# Shaping a minibinder against a tick lipid-recognition protein

A phenylalanine set in a loop, with a proline two places away on either side, marked the binding site on an MD-2-related lipid-recognition domain-containing protein from Ixodidae, the hard ticks. The binder was a 67-residue miniprotein. All structures were computed, and every statement about binding is a prediction drawn from a modelled interface, with nothing measured.

Target sequence: MIRFAITVLLLGLALGQRRNIAYEDCGCNAKILSVEIEPCDSDPCVLKRGTTSKIHFTLIADQDSETASLSASIRMFLGFMMPIPGLESNLCKDIIQCPVVKGKTYTGVMEVAVPSFAPSMETSVQIKIVGDKGVSICTKSNVLIE

Starting binder: NEAAGGGTPAQRRERRRMIRELMEIRVIIRERMEALGDSDQELSMRLFELAAQVHEAPVEIDAADNQ

This is the structural model for those sequences.
Amino acid sequence: MIRFAITVLLLGLALGQRRNIAYEDCGCNAKILSVEIEPCDSDPCVLKRGTTSKIHFTLIADQDSETASLSASIRMFLGFMMPIPGLESNLCKDIIQCPVVKGKTYTGVMEVAVPSFAPSMETSVQIKIVGDKGVSICTKSNVLIE
Amino acid sequence: NEAAGGGTPAQRRERRRMIRELMEIRVIIRERMEALGDSDQELSMRLFELAAQVHEAPVEIDAADNQ
Repeated sequence: MIRFAITVLLLGLALGQRRNIAYEDCGCNAKILSVEIEPCDSDPCVLKRGTTSKIHFTLIADQDSETASLSASIRMFLGFMMPIPGLESNLCKDIIQCPVVKGKTYTGVMEVAVPSFAPSMETSVQIKIVGDKGVSICTKSNVLIE
Repeated sequence: NEAAGGGTPAQRRERRRMIRELMEIRVIIRERMEALGDSDQELSMRLFELAAQVHEAPVEIDAADNQ
């Protein structure tokens, strides 16, 4: 009885739950302290079409940089990588404080809308962040779109 | 009349040609989205939607990265 009540409360909180995600390092020079998707309660995360997800990150910067440019790509059928639209590529605008200082810790949140037309699939997402001196972050992670 | 695995040799050649054309369309869409960047988010979303609609071609030919 108590365990059912706790489970219901946790399910009610799951609409806002954050989860550290597994990722493959494809060329990071910055140190990733954490990357979490909200909501997410499984590995891979299940991202529901027509909803918005938040990506919470904490990083230690690898370089001094006036700029921080985000690019995100998703794997389509037959292995084609496609850019993910609707993301703000200039992280300096509203997501982190620039200039970026080498060795300093940066925390931010990005919102990603999962469009209603997205195909239902398990796939991978690549995230790159590039500063004035080159690639800072490159990660690949699996997601399930429903 | 449909054989397992895809019909006559001529039908198979035509199917492969159509699939390659669809793959070329996705490459073009990707190039346009990359060129747009953030300059037109609405158009980028519409291009992304078109790419998503080109998705059920049978995997009967080798995958190609760029044409």

The target's F117 lay in that loop, between P115 and P119. Nearby strands supplied I74, M76, F77 and F80 through P83, and another loop began at I84. The binder met this largely hydrophobic surface with two helices and the loop between them. Each trial mutated the parent sequence, meaning the best design up to that point.

## Trial 1: R30W+Q41V

Predicted binding strength for R30W+Q41V was lower than for the parent sequence. The binder's R30, in helix 1, had rested against target F80, M82 and P83 and hydrogen-bonded to the M81 backbone. Its Q41, in helix 2, had bonded to the backbone of target G86 and L87. The variant could not be placed reliably, and losing either polar side chain might have been responsible.

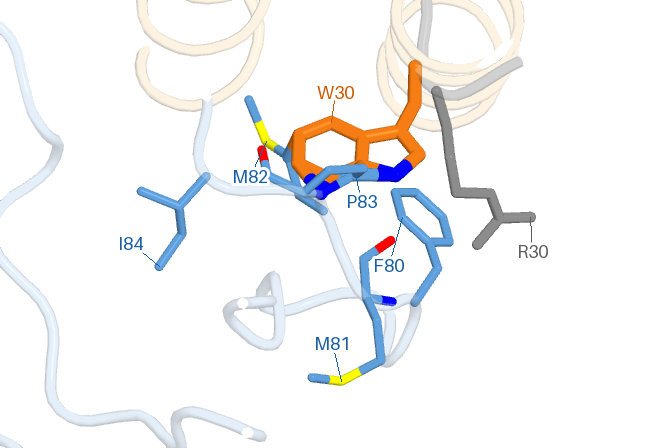
R30W near target F80 through I84, with the old side chain gray, the new one orange and target residues blue. The close-ups each come from a single predicted structure, whose polar contacts are dashed; the text goes by what most predictions agree on, which may be fewer bonds.

## Trial 2: A52F

The A52F variant was kept, as it was predicted to bind better. In binder helix 2, the small alanine had reached only target F117, whereas phenylalanine also met M76 and P119. Binder M33 and F48 gained contact with target M82, and F48 with I84. The ring probably filled vacant hydrophobic space.

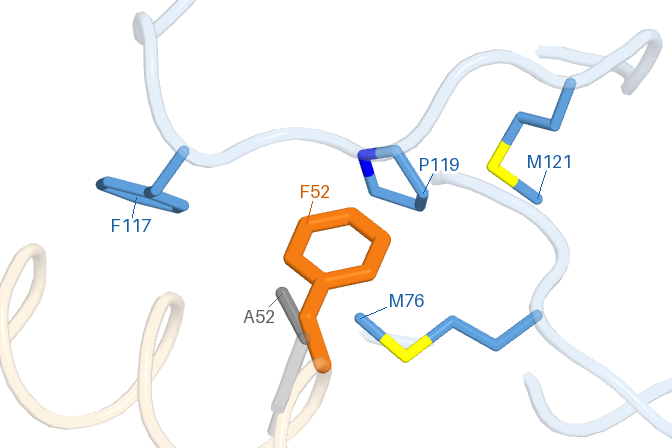
A52F with target M76, F117, P119 and M121.

## Trial 3: R30L

After R30L, the binder was expected to hold the target far more loosely than the parent sequence did. No dependable complex emerged. Leucine suits nonpolar neighbours such as target F80, but it is shorter than arginine and its side chain cannot donate a hydrogen bond to the M81 backbone.

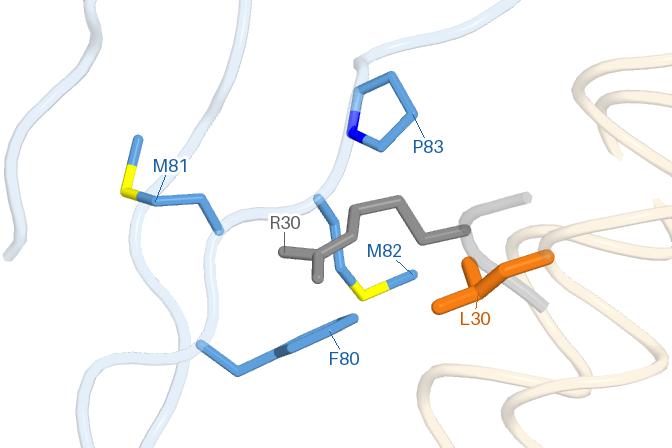
R30L with target F80, M81, M82 and P83.

## Trial 4: F52R

Computed binding strength for F52R fell far below that of the parent sequence. The binder's ring had nestled among target M76, F117 and P119, and with arginine the binding geometry became uncertain. Burying a charge among these nonpolar groups was probably costly.

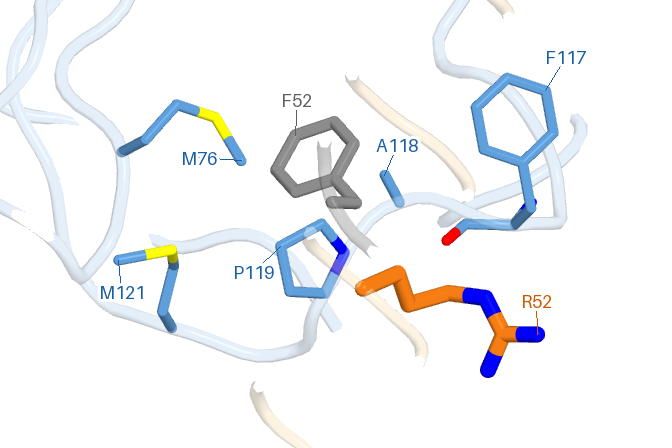
F52R with target M76, F117, A118, P119 and M121.

## Trial 5: D38Q+F52W

The D38Q+F52W variant brought no clear predicted gain or loss. In the binder's loop, glutamine removed a negative charge from beside target E88, kept a hydrogen bond to S89 and shifted a backbone bond from S89 to L87. Tryptophan retained the phenylalanine's partners and added target I74 and M121. These apparent advantages did not explain the unchanged outcome, and the parent sequence stood.

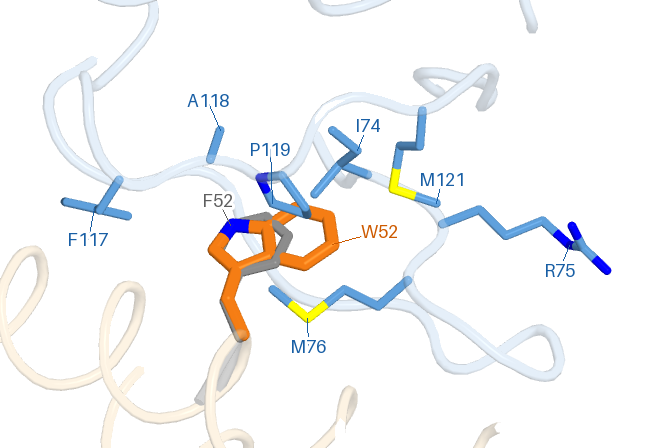
F52W with target I74, M76, F117, P119 and M121.

## Trial 6: S44Q

After S44Q, the modelled binder held on about as tightly as the parent sequence did. Serine in helix 2 had only grazed target P85, while the longer glutamine lay against it. Elsewhere, binder P58 lost touch with target F77. The mutation was not retained.

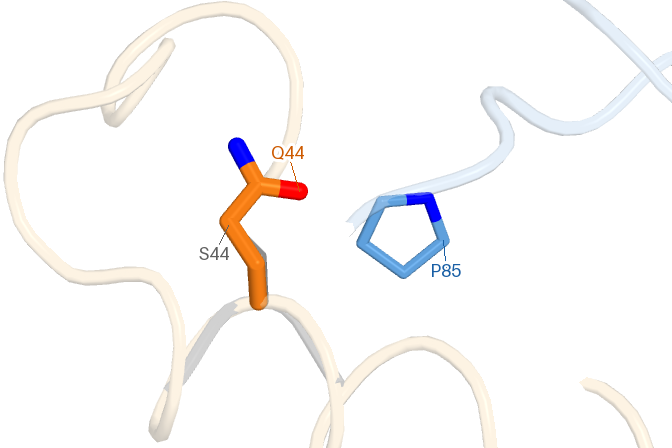
S44Q beside target P85.

## Trial 7: E49I

Binding strength for E49I appeared lower, by prediction, than for the parent sequence. The glutamate in binder helix 2 had leaned on target F117. Isoleucine might seem a natural partner for that ring, yet the variant had no well-defined placement. The position may have needed a polar tip facing water.

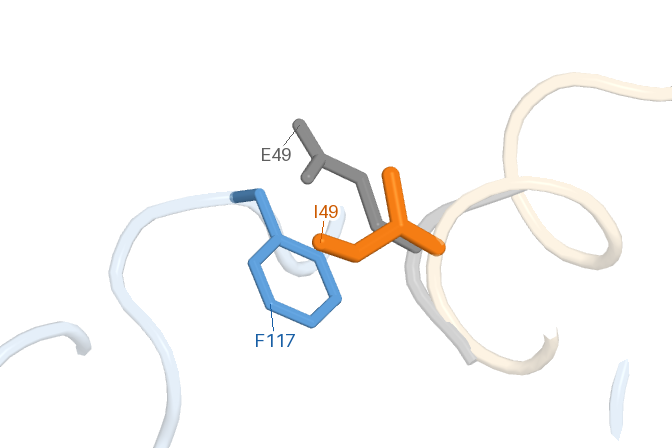
E49I beside target F117.

## Trial 8: E49R

The E49R variant was predicted to neither gain nor lose appreciably, and was set aside. Arginine lay against target F117 as glutamate had. Tolerance of a charge reversal suggested that the sign mattered little, since both residues offer a nonpolar stem and a water-soluble end.

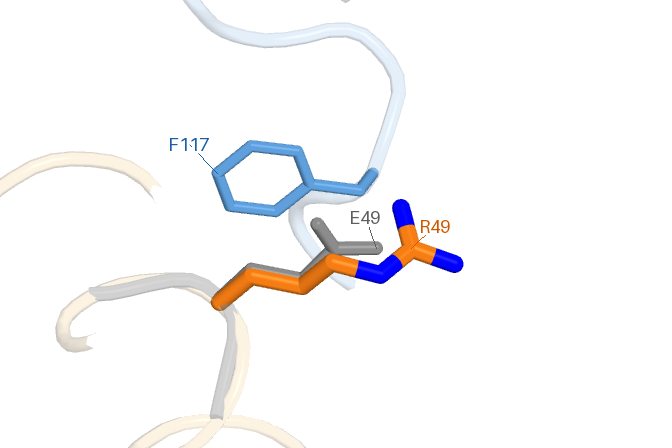
E49R beside target F117.

## Trial 9: R30S+E56W

After R30S+E56W, the computed hold was looser than that of the parent sequence. Serine was presumably too short to reproduce the binder arginine's contacts along target F80 through P83. E56, in binder helix 2, had made no lasting contact. Without a trustworthy model of the complex, the effect of tryptophan could not be separated from that of serine.

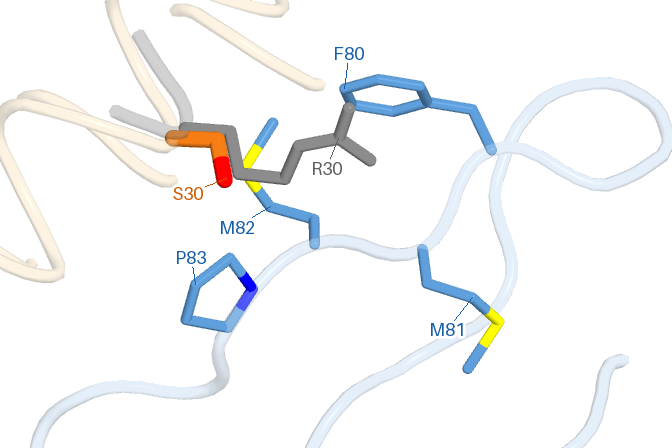
R30S with target F80, M81, M82 and P83.

## Trial 10: R30M

Predicted binding strength for R30M came out below that of the parent sequence, and its position on the target was unresolved. Methionine resembles the flexible stem of arginine but lacks its hydrogen-bonding head. Nonpolar reach alone apparently could not replace the bond to the target's M81 backbone.

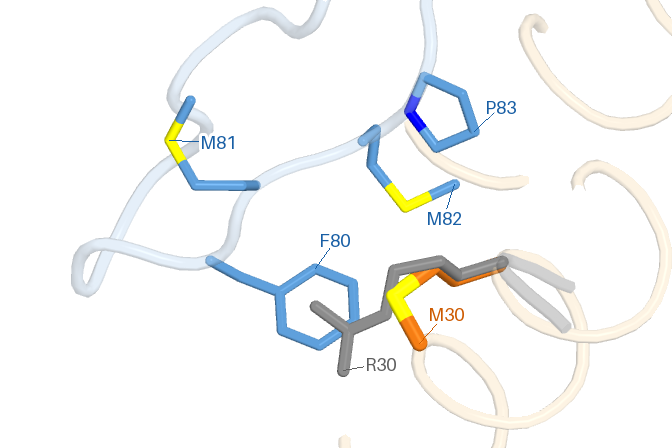
R30M with target F80, M81, M82 and P83.

## Trial 11: R26F+E56M

The R26F+E56M variant, predicted to bind better, became the parent sequence. In binder helix 1, R26 had touched target F80 and hydrogen-bonded to the F77 backbone. Phenylalanine gave up that bond but lay against M76, F77, F80 and M82. Methionine brought the previously idle position 56 onto target P119.

Binder F52 and H55 also reached target M121, while M33 and F48 lost M82, and H55 lost F77. Broader hydrophobic coverage probably outweighed the losses, although neither mutation could be credited alone.

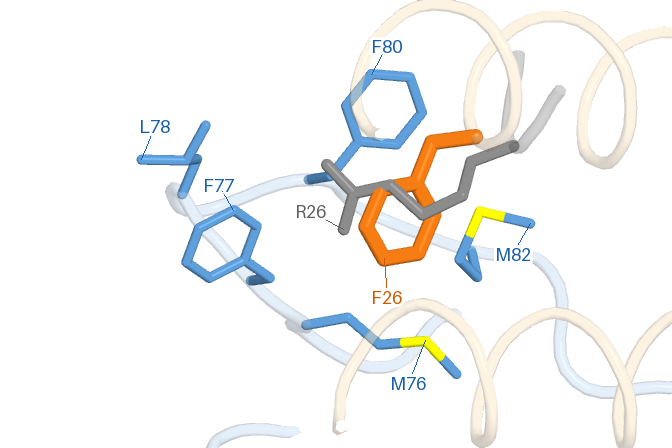
R26F with target M76, F77, L78, F80 and M82.

## Trial 12: I29A+F52M

After I29A+F52M, the predicted grip was far weaker than that of the parent sequence. Shortening I29 in binder helix 1 removed its contact with target M82. Methionine at 52 still met target M76, F117, A118 and P119 but not M121, and binder R30 slipped off F80. Thinner packing from both helices was a plausible cause, with each mutation's share unknown.

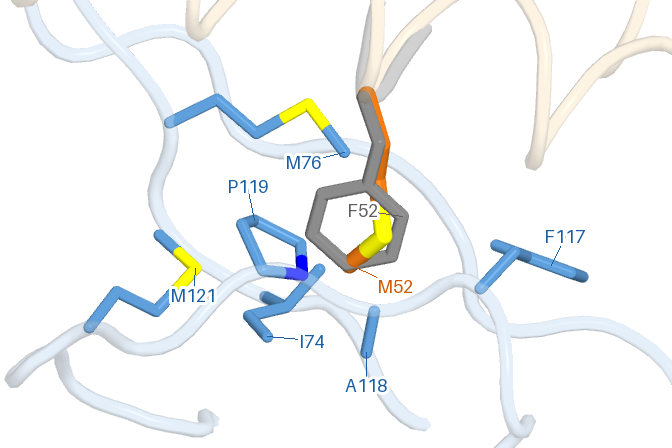
F52M with target M76, F117, A118, P119 and M121.

## Trial 13: F48M+E49M

Modelled binding strength for F48M+E49M was far lower than for the parent sequence. F48, in binder helix 2, had sat among target I74, M76, I84, P85, P115 and F117, with E49 beside F117. The variant found no convincing fit. Losing the broad ring, the neighbouring polar tip or both could have accounted for this.

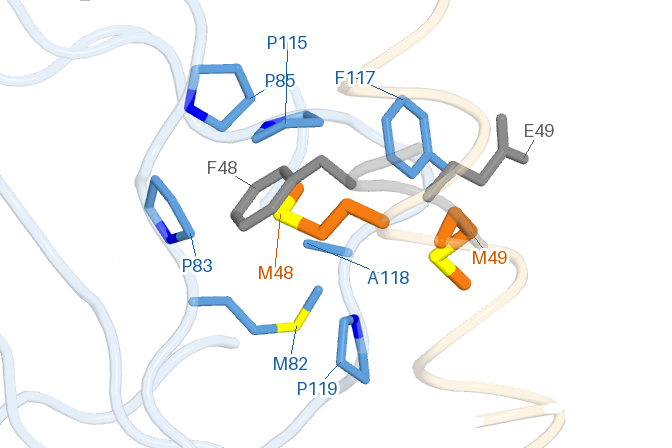
F48M+E49M with target M82, P83, P85, P115, F117 and P119.

## Trial 14: E49L

The E49L variant was dropped, as it was expected to bind far worse. It yielded no reliable arrangement to replace the glutamate's contact with target F117. Leucine favors helices, so the poor helix propensity of isoleucine was unlikely to explain both losses. The missing charged end was a better common explanation.

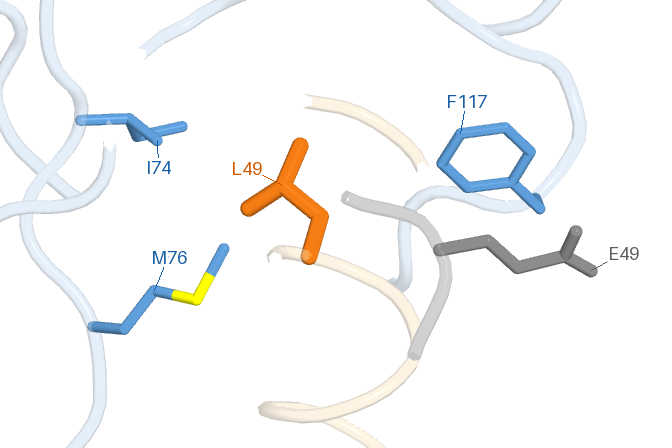
E49L near target I74, M76 and F117, with the variant superimposed on the earlier design's pose.

## Trial 15: P58A

After P58A, the binder was predicted to hold the target far more tightly than the parent sequence did, and the mutation was carried forward. Both residues touched target F77 from helix 2. Elsewhere, binder M33 and F48 regained target M82 and H55 regained F77, while R30 lost M82.

These shifts hardly explained so large a gain. Proline lacks the backbone NH needed for helical hydrogen bonding, so alanine may have let the helix seat more favorably.

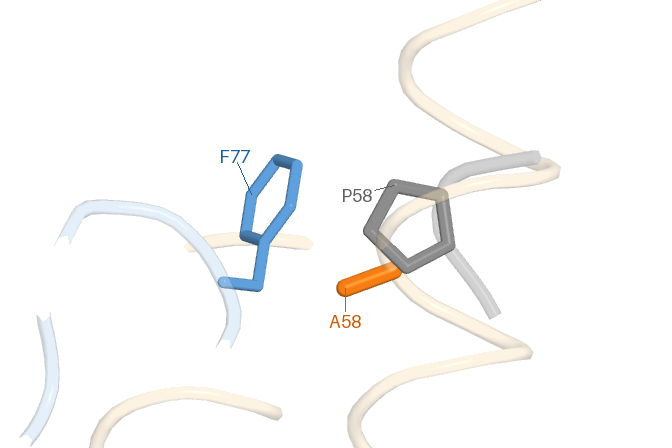
P58A beside target F77.

## Trial 16: R30M

Computed binding strength for R30M, now made in the updated parent sequence, was far lower than for that parent. The binder's arginine had still touched target F80 and P83 and bonded to the M81 backbone. Methionine again left the complex ill-defined, suggesting that improvements elsewhere had not made this bond dispensable.

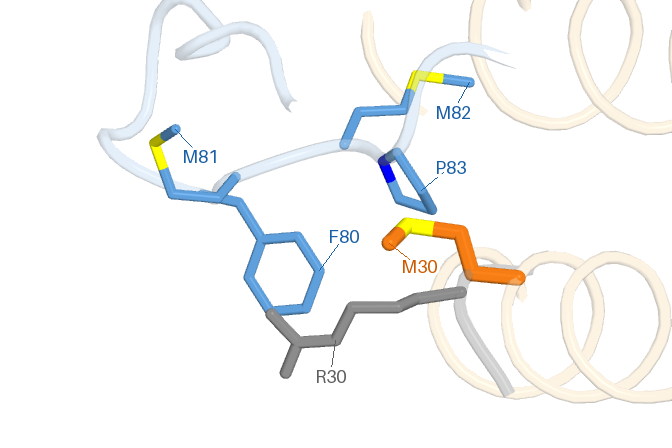
R30M with target F80, M81, M82 and P83.

## Trial 17: S44K

The S44K variant showed no clear predicted gain or loss and was not kept. Lysine, like glutamine earlier, settled against target P85, which serine had only brushed. A longer side chain at this binder position apparently added contact of little value.

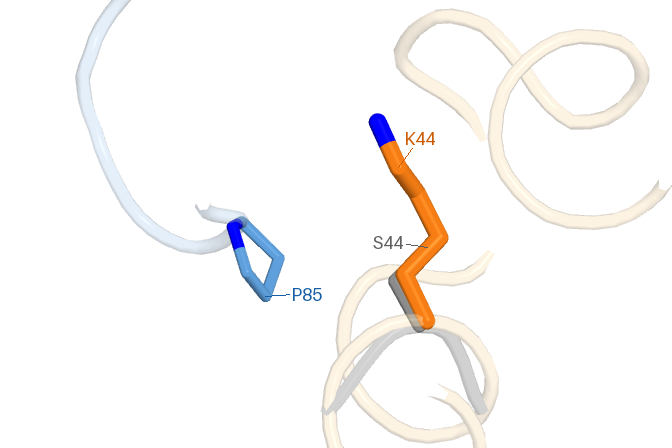
S44K beside target P85.

## What the predictions favored

The best design came from trial 15 and carried R26F+A52F+E56M+P58A. It was predicted to bind far better than the starting binder, with a confidently modelled interface.

Final binder: NEAAGGGTPAQRRERRRMIRELMEIFVIIRERMEALGDSDQELSMRLFELAFQVHMAAVEIDAADNQ

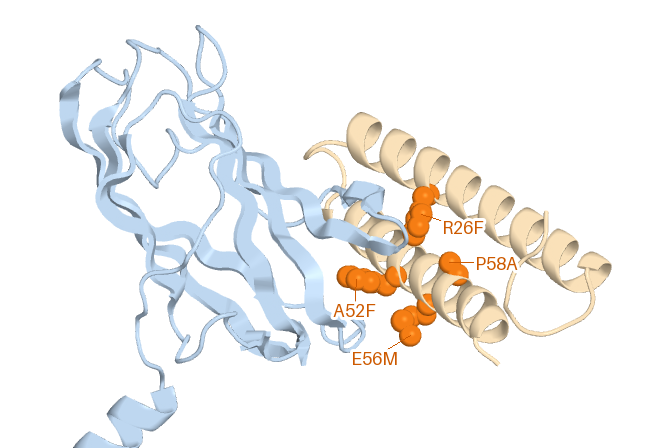
The final complex, with the target pale blue, the binder pale orange and side chains that differ from the start shown as orange spheres.

The predictions favored broad hydrophobic coverage of this target. An aromatic ring suited binder position 52, against target M76, F117, P119 and M121. Binder F26, F48, I29 and M56 extended that coverage, although they were only ever changed in pairs with other positions. Alanine was strongly preferred to proline at binder position 58, beside target F77.

Polar residues had their places too. The models favored arginine at binder position 30, reaching the target's M81 backbone, and a long charged residue of either sign at 49, beside F117. Lengthening position 44 offered no clear benefit. The changes to avoid, by these predictions, were replacing R30, making position 49 purely hydrophobic, putting a charge at 52, and trimming the hydrophobic side chains at 29 and 52 together.